Interviewer: What is the target, and where does the binder sit?

Designer: It is an SRPBCC domain-containing protein from Chlorella. The site is a largely hydrophobic surface of loops, strands and a short stretch of helix. All structures and outcomes here are computed, and none comes from an experiment.

Interviewer: The target sequence is: MGLLTGNICTEIDIDASPDAVWAVLADGGRYADWNPFITQLDGELKAGGKLTMTAKPPGHSGGTFKPTLLTVAPGKELRWRGSLPIPGLFVGEHYFVLEPSAAGKTHLIHGENFKGLLVPMVGGMLKATEVGFSEMNSALKKRVEAAAAAK

The starting 64-residue minibinder is: DLEFESEEEERDFRELLRLFKRLQRVTGGNAFNDDEEVYLSSPPAREIYEQLKRLAAKILAARA

Backbone model:
């Protein structure tokens, strides 16, 4: 018997290079311009850095979170973890993995792993968050591809 | 979807959620901070936080 867990995993193909995707993904100051799910992402993008992140799952008020960056690997991976300080209560690890899929193209894996005692009680919010991830993925694709076309 | 081992465990999980929601209210609706001192330095939050911590420990011990 262990802590309850949950998982969100979404994917999308983007017709732009991993570096081009990264340029939009890593520009947290611009998130409010395009991102329907994460409306704020402030902070220094480096491993160990703290973020201020505002997320708005569809149908929910959302909230502001203070996660810690785990991985900042340009063109490859952005990963952060938010937790409560009470052991076993809640941990969420949010990640974006960029894989080259063909010359000049990217396969994005966008997910989050959850664990803790609160997970069983927030299932509706997790479902809405999955929809929010998919909406963000589509908006990221649109913005990146538009930028690439303008060059 | 949830499978509790007993009616007591179900009560404990529901109480855990109730305490967490109270913590959210007294912290201005934002209770996802990994710095324990944020809660310990706020008298209205500290009491709720300590209750939440004790209940979480109880649940974890019972599931071990």
């Amino acid at each position: 018997m262990g802590l309850l867990t949950g998982n969100i995993c979404t994917e999308i193909d983007i017709d732009a290079s991993p570096d081009a995707v990264w340029a939009v993904l890593a520009d947290g100051g611009r998130y409010a311009d395009w991102n329907p799910f994460i409306t704020q992402l402030d902070g220094e993008l480096k491993a160990g850095g703290k973020l201020t992140m505002t997320a708005k799952p569809p149908g929910h008020s959302g909230g502001t979170f203070k996660p810690t960056l785990l991985t900042v690997a340009p063109g490859k991976e952005l990963r952060w973890r938010g937790s409560l300080p009470i052991p076993g209560l809640f941990v969420g690890e949010h990640y974006f993995v960029l894989e080259p899929s063909a010359a000049g193209k990217t396969h994005l894996i966008h997910g989050e792993n959850f664990k803790g005692l609160l997970v069983p009680m927030v299932g509706g919010m997790l479902k809405a968050t999955e929809v929010g991830f998919s909406e963000m993925n589509s908006a990221l694709k649109k913005r990146v591809e538009a930028a690439a076309a303008a060059k | 979807d949830l499978e509790f081992e007993s009616e007591e465990e179900e009560r404990d999980f529901r109480e855990l959620l109730r305490l967490f929601k109270r913590l959210q209210r007294v912290t201005g609706g934002n209770a996802f901070n990994d710095d324990e001192e944020v809660y310990l330095s706020s008298p209205p939050a500290r009491e709720i936080y300590e209750q939440l911590k004790r209940l979480a420990a109880k649940i974890l011990a019972a599931r071990a």

Each mutant is built on, and compared with, the best design so far. What do the binder substitutions Phe32→Tyr and Tyr39→Glu do?

Designer: Loop residue Phe32 rests against target Phe65, Leu84 and Phe90, and Tyr39, in helix 2, against target Pro85. The mutant ranks far lower. The binder shifts, Tyr32 only grazes the target, and Glu39 loses contact. The hydroxyl may suit that hydrophobic patch poorly.

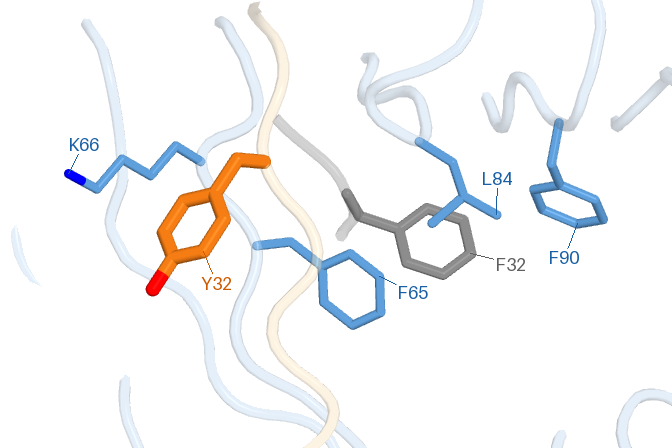
Phe32→Tyr, old side chain gray and new orange, with target Phe65, Leu84 and Phe90 in blue. These views use one predicted model apiece and draw its polar contacts as dashes; the discussion ignores those that don't recur across predictions.

Interviewer: What about Ala31→Glu, Ile59→Tyr and Leu60→Arg?

Designer: Ala31 brushes target Leu84, while the other two, in helix 3, cover target Leu117. The set is predicted to be very damaging. No reliable binding arrangement emerges, perhaps because polar groups replace hydrophobic contacts.

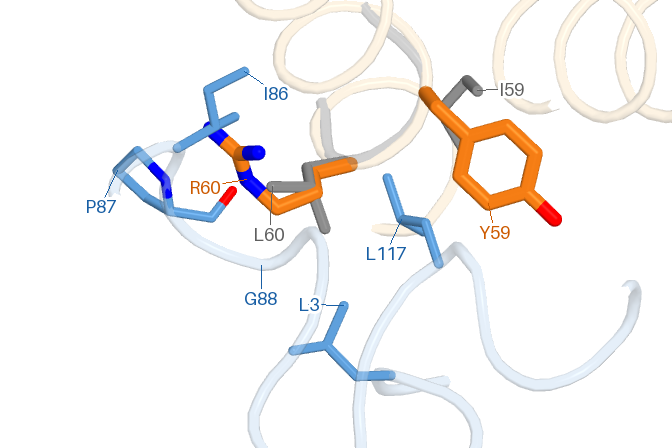
Leu60→Arg and Ile59→Tyr, overlaid on the earlier pose, near target Leu3 and Leu117.

Interviewer: And Phe13→Glu with Ala56→Tyr?

Designer: Phe13, in helix 1, meets target Leu117 and Pro120; Ala56 grazes target Ile86 and Leu117. This mutant comes out far behind in the prediction. Its placement is uncertain, and either buried charge or crowding could be responsible.

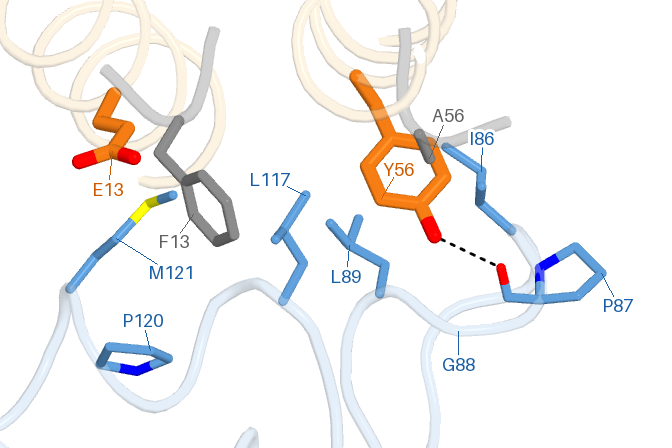
Ala56→Tyr and Phe13→Glu with target Ile86, Leu117 and Pro120.

Interviewer: Phe13→Ile, Asn30→Lys and Phe32→Leu?

Designer: Both phenylalanines occupy the hydrophobic patches just described, and Asn30 skims target Thr64. The mutant ranks lower. Ile13 scarcely reaches target Leu117, Lys30 has no steady partner, and Leu32 misses target Phe90, suggesting that reach matters.

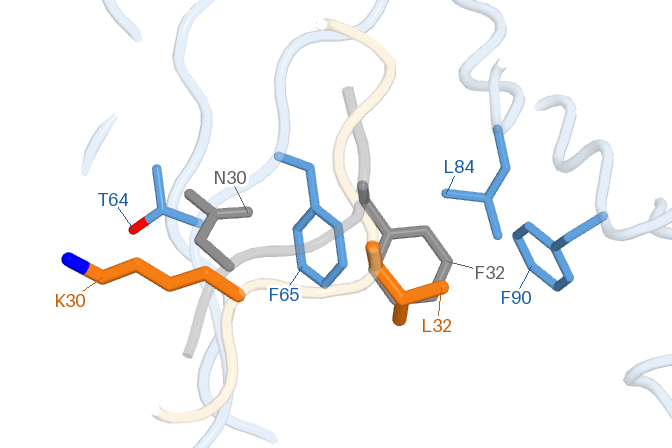
Phe32→Leu and Asn30→Lys with target Thr64, Phe65 and Phe90.

Interviewer: How do Leu60→Tyr and Arg63→Lys fare?

Designer: The originals contact target Leu117 and Met1, respectively. The pair is predicted to destabilize the complex. Both contacts persist, and Tyr60 adds a hydrogen bond to the backbone of target Gly88, so the contacts don't explain the loss.

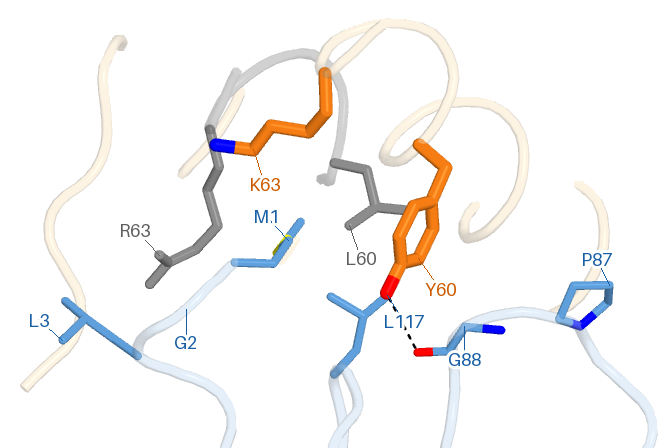
Leu60→Tyr and Arg63→Lys with target Met1, Gly88 and Leu117.

Interviewer: Arg14→Ala and Lys53→Tyr?

Designer: Arg14 brushes target Met121, and Lys53 lies against target Ile86. These substitutions are predicted to be tolerated. Tyr53 keeps that contact and adds target Pro87, without evident benefit.

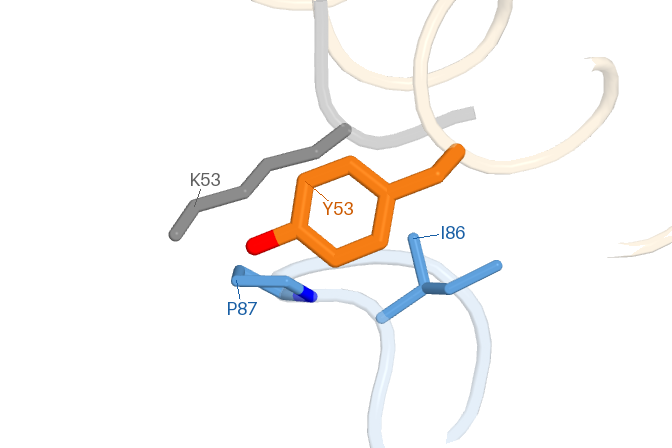
Lys53→Tyr with target Ile86 and Pro87.

Interviewer: What of Asn30→Leu with Tyr49→Glu?

Designer: Asn30 is peripheral, while Tyr49, in helix 3, covers target Pro85 and Ile86. The calculation strongly disfavors this mutant. Glu49 retains only Ile86, and binder Phe32 loses target Phe90. A carboxylate probably covers that nonpolar loop poorly.

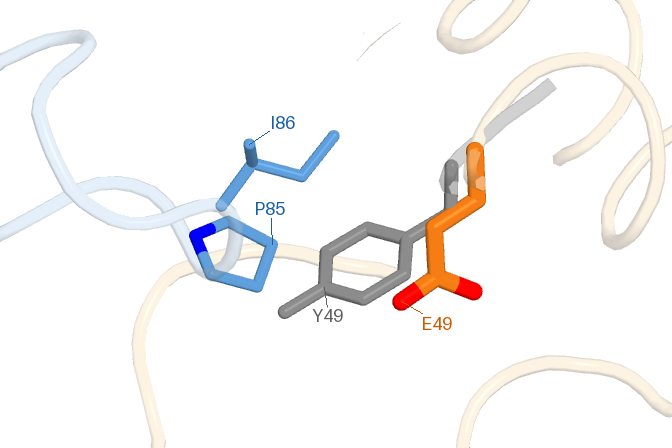
Tyr49→Glu with target Pro85 and Ile86.

Interviewer: Leu16→His, Asp35→Glu and Leu60→Phe?

Designer: Leu16, in helix 1, nestles among target Leu89, Leu117 and Leu118. Asp35 has no steady partner, and Leu60 meets target Leu117. The mutant ranks far lower. Glu35 gains a salt bridge to target Lys66 and Phe60 packs more widely, but His16 keeps only Leu117 of those leucines, a loss that may outweigh the gains.

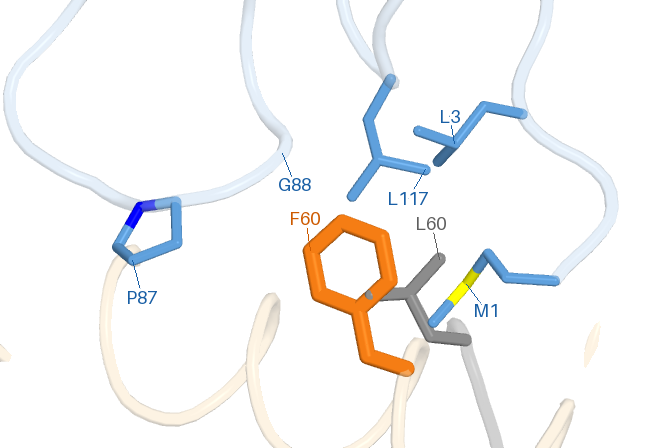
Leu60→Phe with target Leu3, Pro87, Gly88 and Leu117.

Interviewer: And Leu16→Phe with Asn30→Val?

Designer: Leu16 sits in that leucine cluster, and Asn30 beside target Thr64. The pair is predicted to destabilize the complex greatly. Phe16 keeps the leucines, but Val30 has no steady contact and binder Tyr49 loses target Pro85. The ring may be too bulky, although losing Asn30 could also matter.

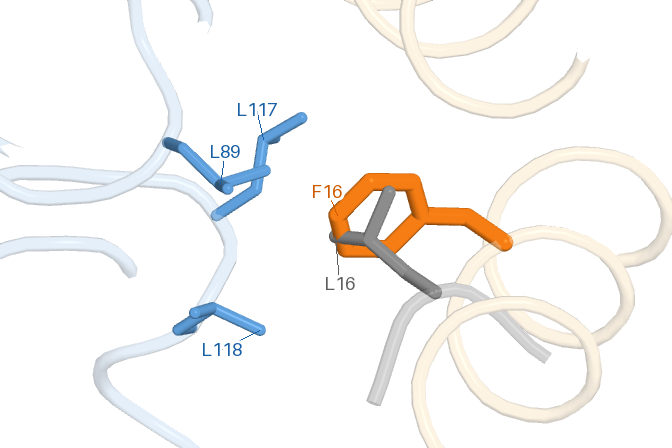
Leu16→Phe with target Leu89, Leu117 and Leu118.

Interviewer: Phe4→Met and Tyr39→Met?

Designer: Phe4 grazes target Met121, and Tyr39 leans on target Pro85. The ranking hardly moves. Neither methionine makes steady contact, suggesting that both rings are dispensable here.

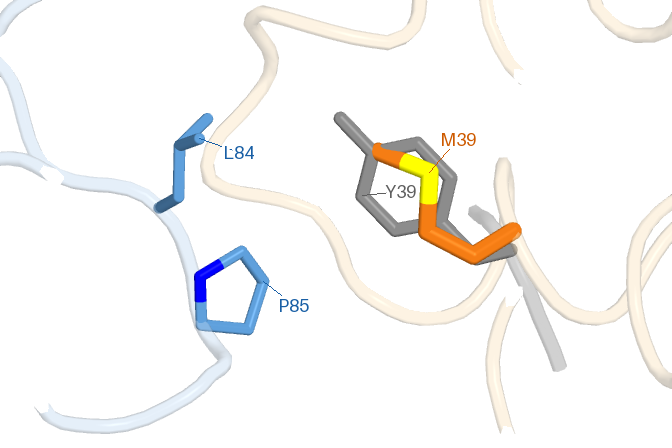
Tyr39→Met with target Leu84 and Pro85.

Interviewer: What happens with Phe4→Gly, Glu5→Met and Ala56→Thr?

Designer: All three make only glancing contact: Phe4 with target Met121, Glu5 with target Met1, and Ala56 with target Ile86 and Leu117. The mutant comes out about level. Thr56 settles against Ile86 while the other two lose touch, probably all minor changes.

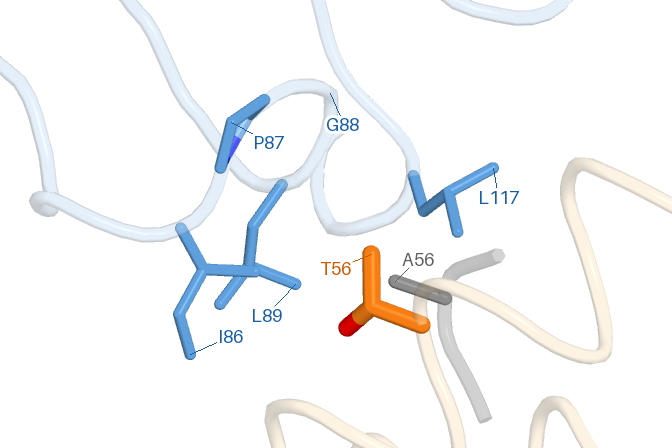
Ala56→Thr with target Ile86, Leu89 and Leu117.

Interviewer: Glu36→Met, Tyr49→Pro and Leu60→Phe?

Designer: Glu36 and Tyr49 share target Pro85, and Leu60 contacts target Leu117. The combination is predicted to be severely damaging. It has no dependable docked position; proline plausibly disrupts helix 3 as well as removing the ring.

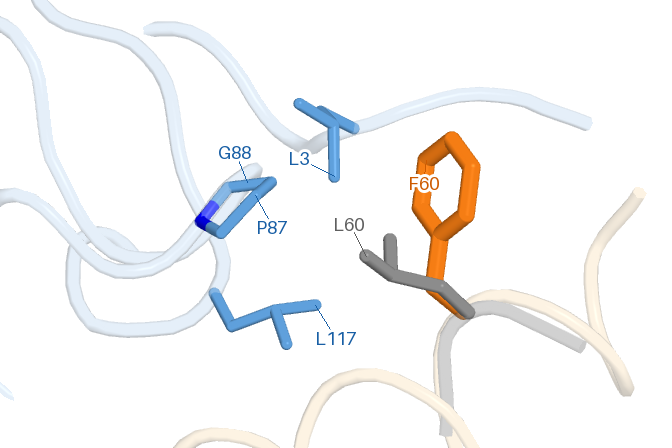
Leu60→Phe, overlaid on the earlier pose, near target Pro87 and Leu117.

Interviewer: How about Asp34→Val and Leu52→Phe?

Designer: Loop residue Asp34 forms a salt bridge with target Lys50, and Leu52 skims target Ile86. The mutant falls far behind in the prediction. It cannot be placed confidently, possibly because of the lost charge pair or the added bulk.

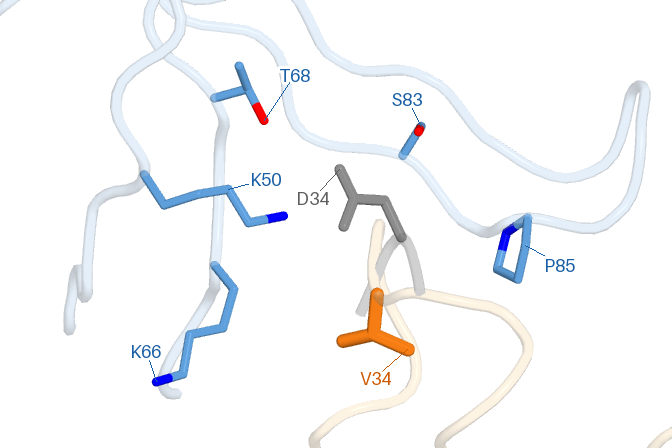
Asp34→Val, overlaid on the earlier pose, near target Lys50 and Ser83.

Interviewer: Glu5→Arg, Phe32→Trp and Asp34→Glu?

Designer: Glu5 brushes target Met1, Phe32 fills the patch around target Phe90, and Asp34 pairs with target Lys50. The set is predicted to be tolerated. Arg5 has no steady partner, but Trp32 keeps the packing and Glu34 the salt bridge, apparently preserving the chemistry that counts.

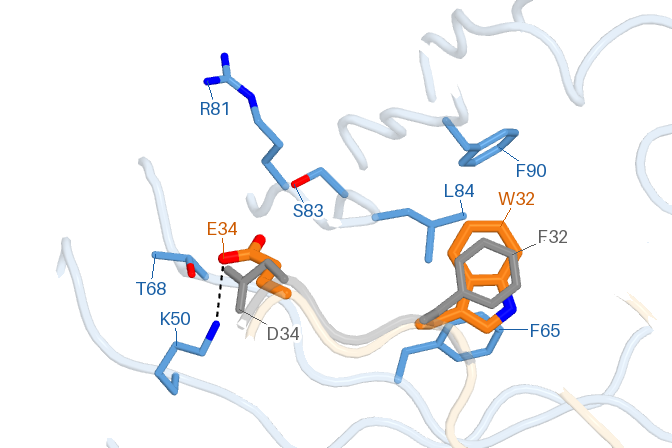
Phe32→Trp and Asp34→Glu with target Lys50, Phe65, Leu84 and Phe90.

Interviewer: Glu5→His and Arg14→His?

Designer: The originals lightly touch target Met1 and Met121, respectively. This mutant ranks about the same. Neither histidine engages much, as expected at the rim of an interface.

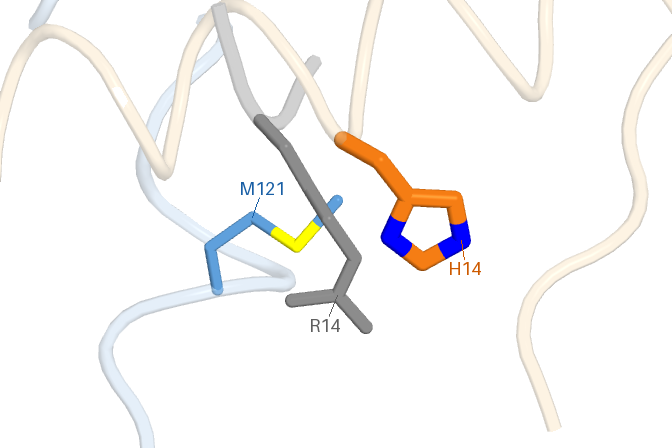
Arg14→His with target Met121.

Interviewer: What about Phe32→Met with Asn33→Asp?

Designer: Phe32 contacts target Phe65, Leu84 and Phe90, while Asn33 only skims target Lys66 and Ser83 through Pro85. The pair is predicted to stabilize the complex, giving a new best design so far. Met32 keeps the ring's partners, adds target Gly82 and Ser83, and makes backbone-to-backbone hydrogen bonds with target Thr64 and Lys66. Asp33 forms a salt bridge with target Lys50. A flexible side chain may let the loop settle closer, and the charge may help, but their effects cannot be separated.

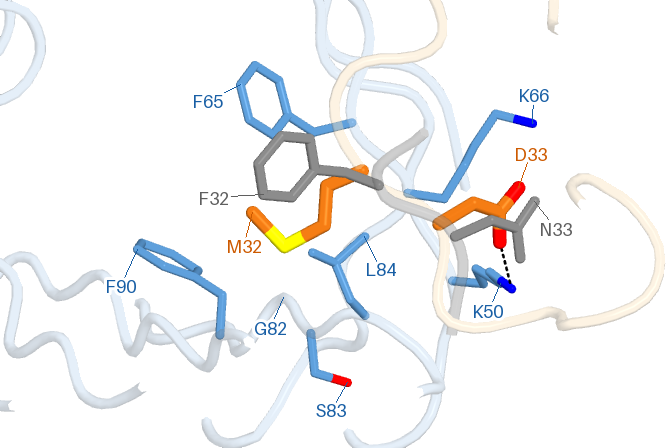
Phe32→Met and Asn33→Asp with target Lys50, Phe65, Lys66 and Phe90.

Interviewer: With those carried forward, what do Leu2→Phe, Gln24→Val and Ala56→Thr do?

Designer: Leu2 now rests on target Leu3, Gln24 has no steady partner, and Ala56 grazes target Ile86 and Leu117. The calculation favors this mutant, so all three are kept. Phe2 reaches target Leu4 and Pro120, Thr56 meets target Ile86 and Leu89, and Val24 stays off the interface. Binder Gly29 and Tyr49 gain hydrogen bonds to the target backbone. Fuller packing may explain the gain, though Thr56 also appears in an earlier neutral mutant.

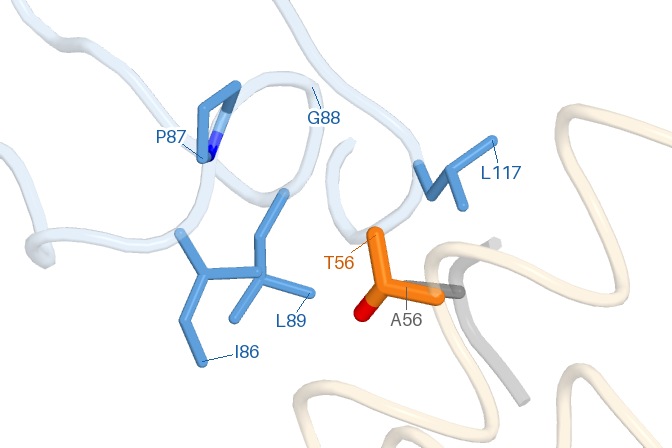
Ala56→Thr with target Ile86 and Leu89.

Interviewer: Leu16→Tyr, Asp34→Val and Glu36→Tyr?

Designer: Leu16 occupies the target's leucine cluster, Asp34 holds target Lys50 and Ser83, and Glu36 touches target Pro85. The mutant ranks far lower. No convincing complex emerges; crowding among the leucines and the missing salt bridge are both plausible causes.

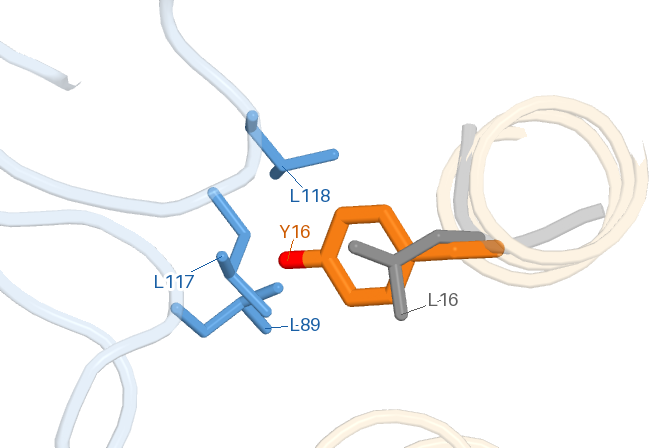
Leu16→Tyr, overlaid on the earlier pose, near target Leu89, Leu117 and Leu118.

Interviewer: And Phe13→Met, Leu17→Gly and Ala31→Asp?

Designer: Phe13 covers target Leu117, Pro120 and Met121, Leu17 shares that methionine, and Ala31 lies along target Thr64 and Phe65. The set is predicted to be damaging. Asp31 adds a hydrogen bond to target Thr64, but Met13 loses target Pro120 and Met121, and Gly17 makes little contact. Thinner packing and a less stable helix 1 may be responsible.

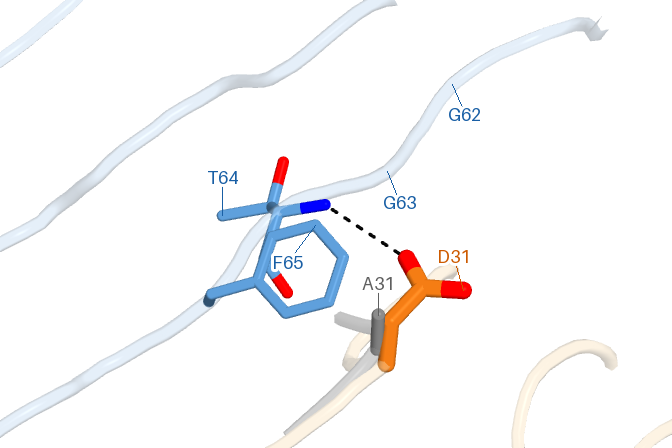
Ala31→Asp with target Gly63, Thr64 and Phe65.

Interviewer: Which design is best overall?

Designer: The one carrying Leu2→Phe, Gln24→Val, Phe32→Met, Asn33→Asp and Ala56→Thr. It ranks far higher than the start, with a confidently predicted interface. Its sequence is: DFEFESEEEERDFRELLRLFKRLVRVTGGNAMDDDEEVYLSSPPAREIYEQLKRLTAKILAARA

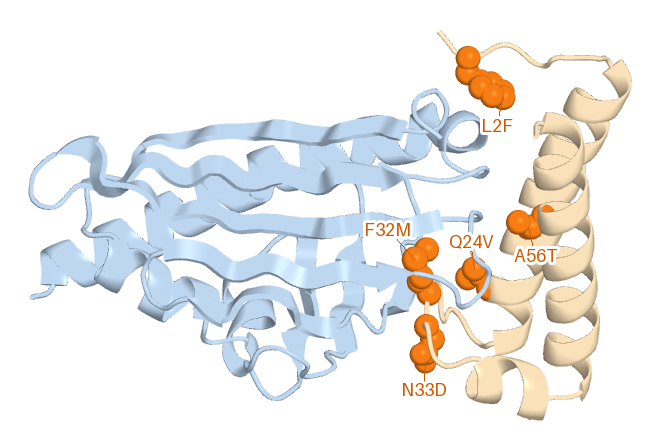
The final complex, target pale blue and binder pale orange, with side chains changed from the start as orange spheres.

Interviewer: So what does this target want from a binder?

Designer: The substitutions come in groups, so individual roles are inferred. The predictions favor hydrophobic cover from helix 1: Phe13, Leu16, Leu17 and Phe20 over the target's leucines, Pro120 and Met121. In helix 3, they favor Tyr49 against target Pro85 and Ile86, a small residue at 56, and aliphatic side chains at 59 and 60 beside target Leu117. The binder loop does best with a nonpolar residue at 32 that reaches target Phe90, notably methionine, and acids at 33 and 34 facing target Lys50. Binder positions 4, 5 and 14 appear permissive.

The predictions disfavor mutants with rings at 16 or 60, smaller residues at 13, glutamate or proline at 49, or no acid at 34, even when they gain contacts elsewhere.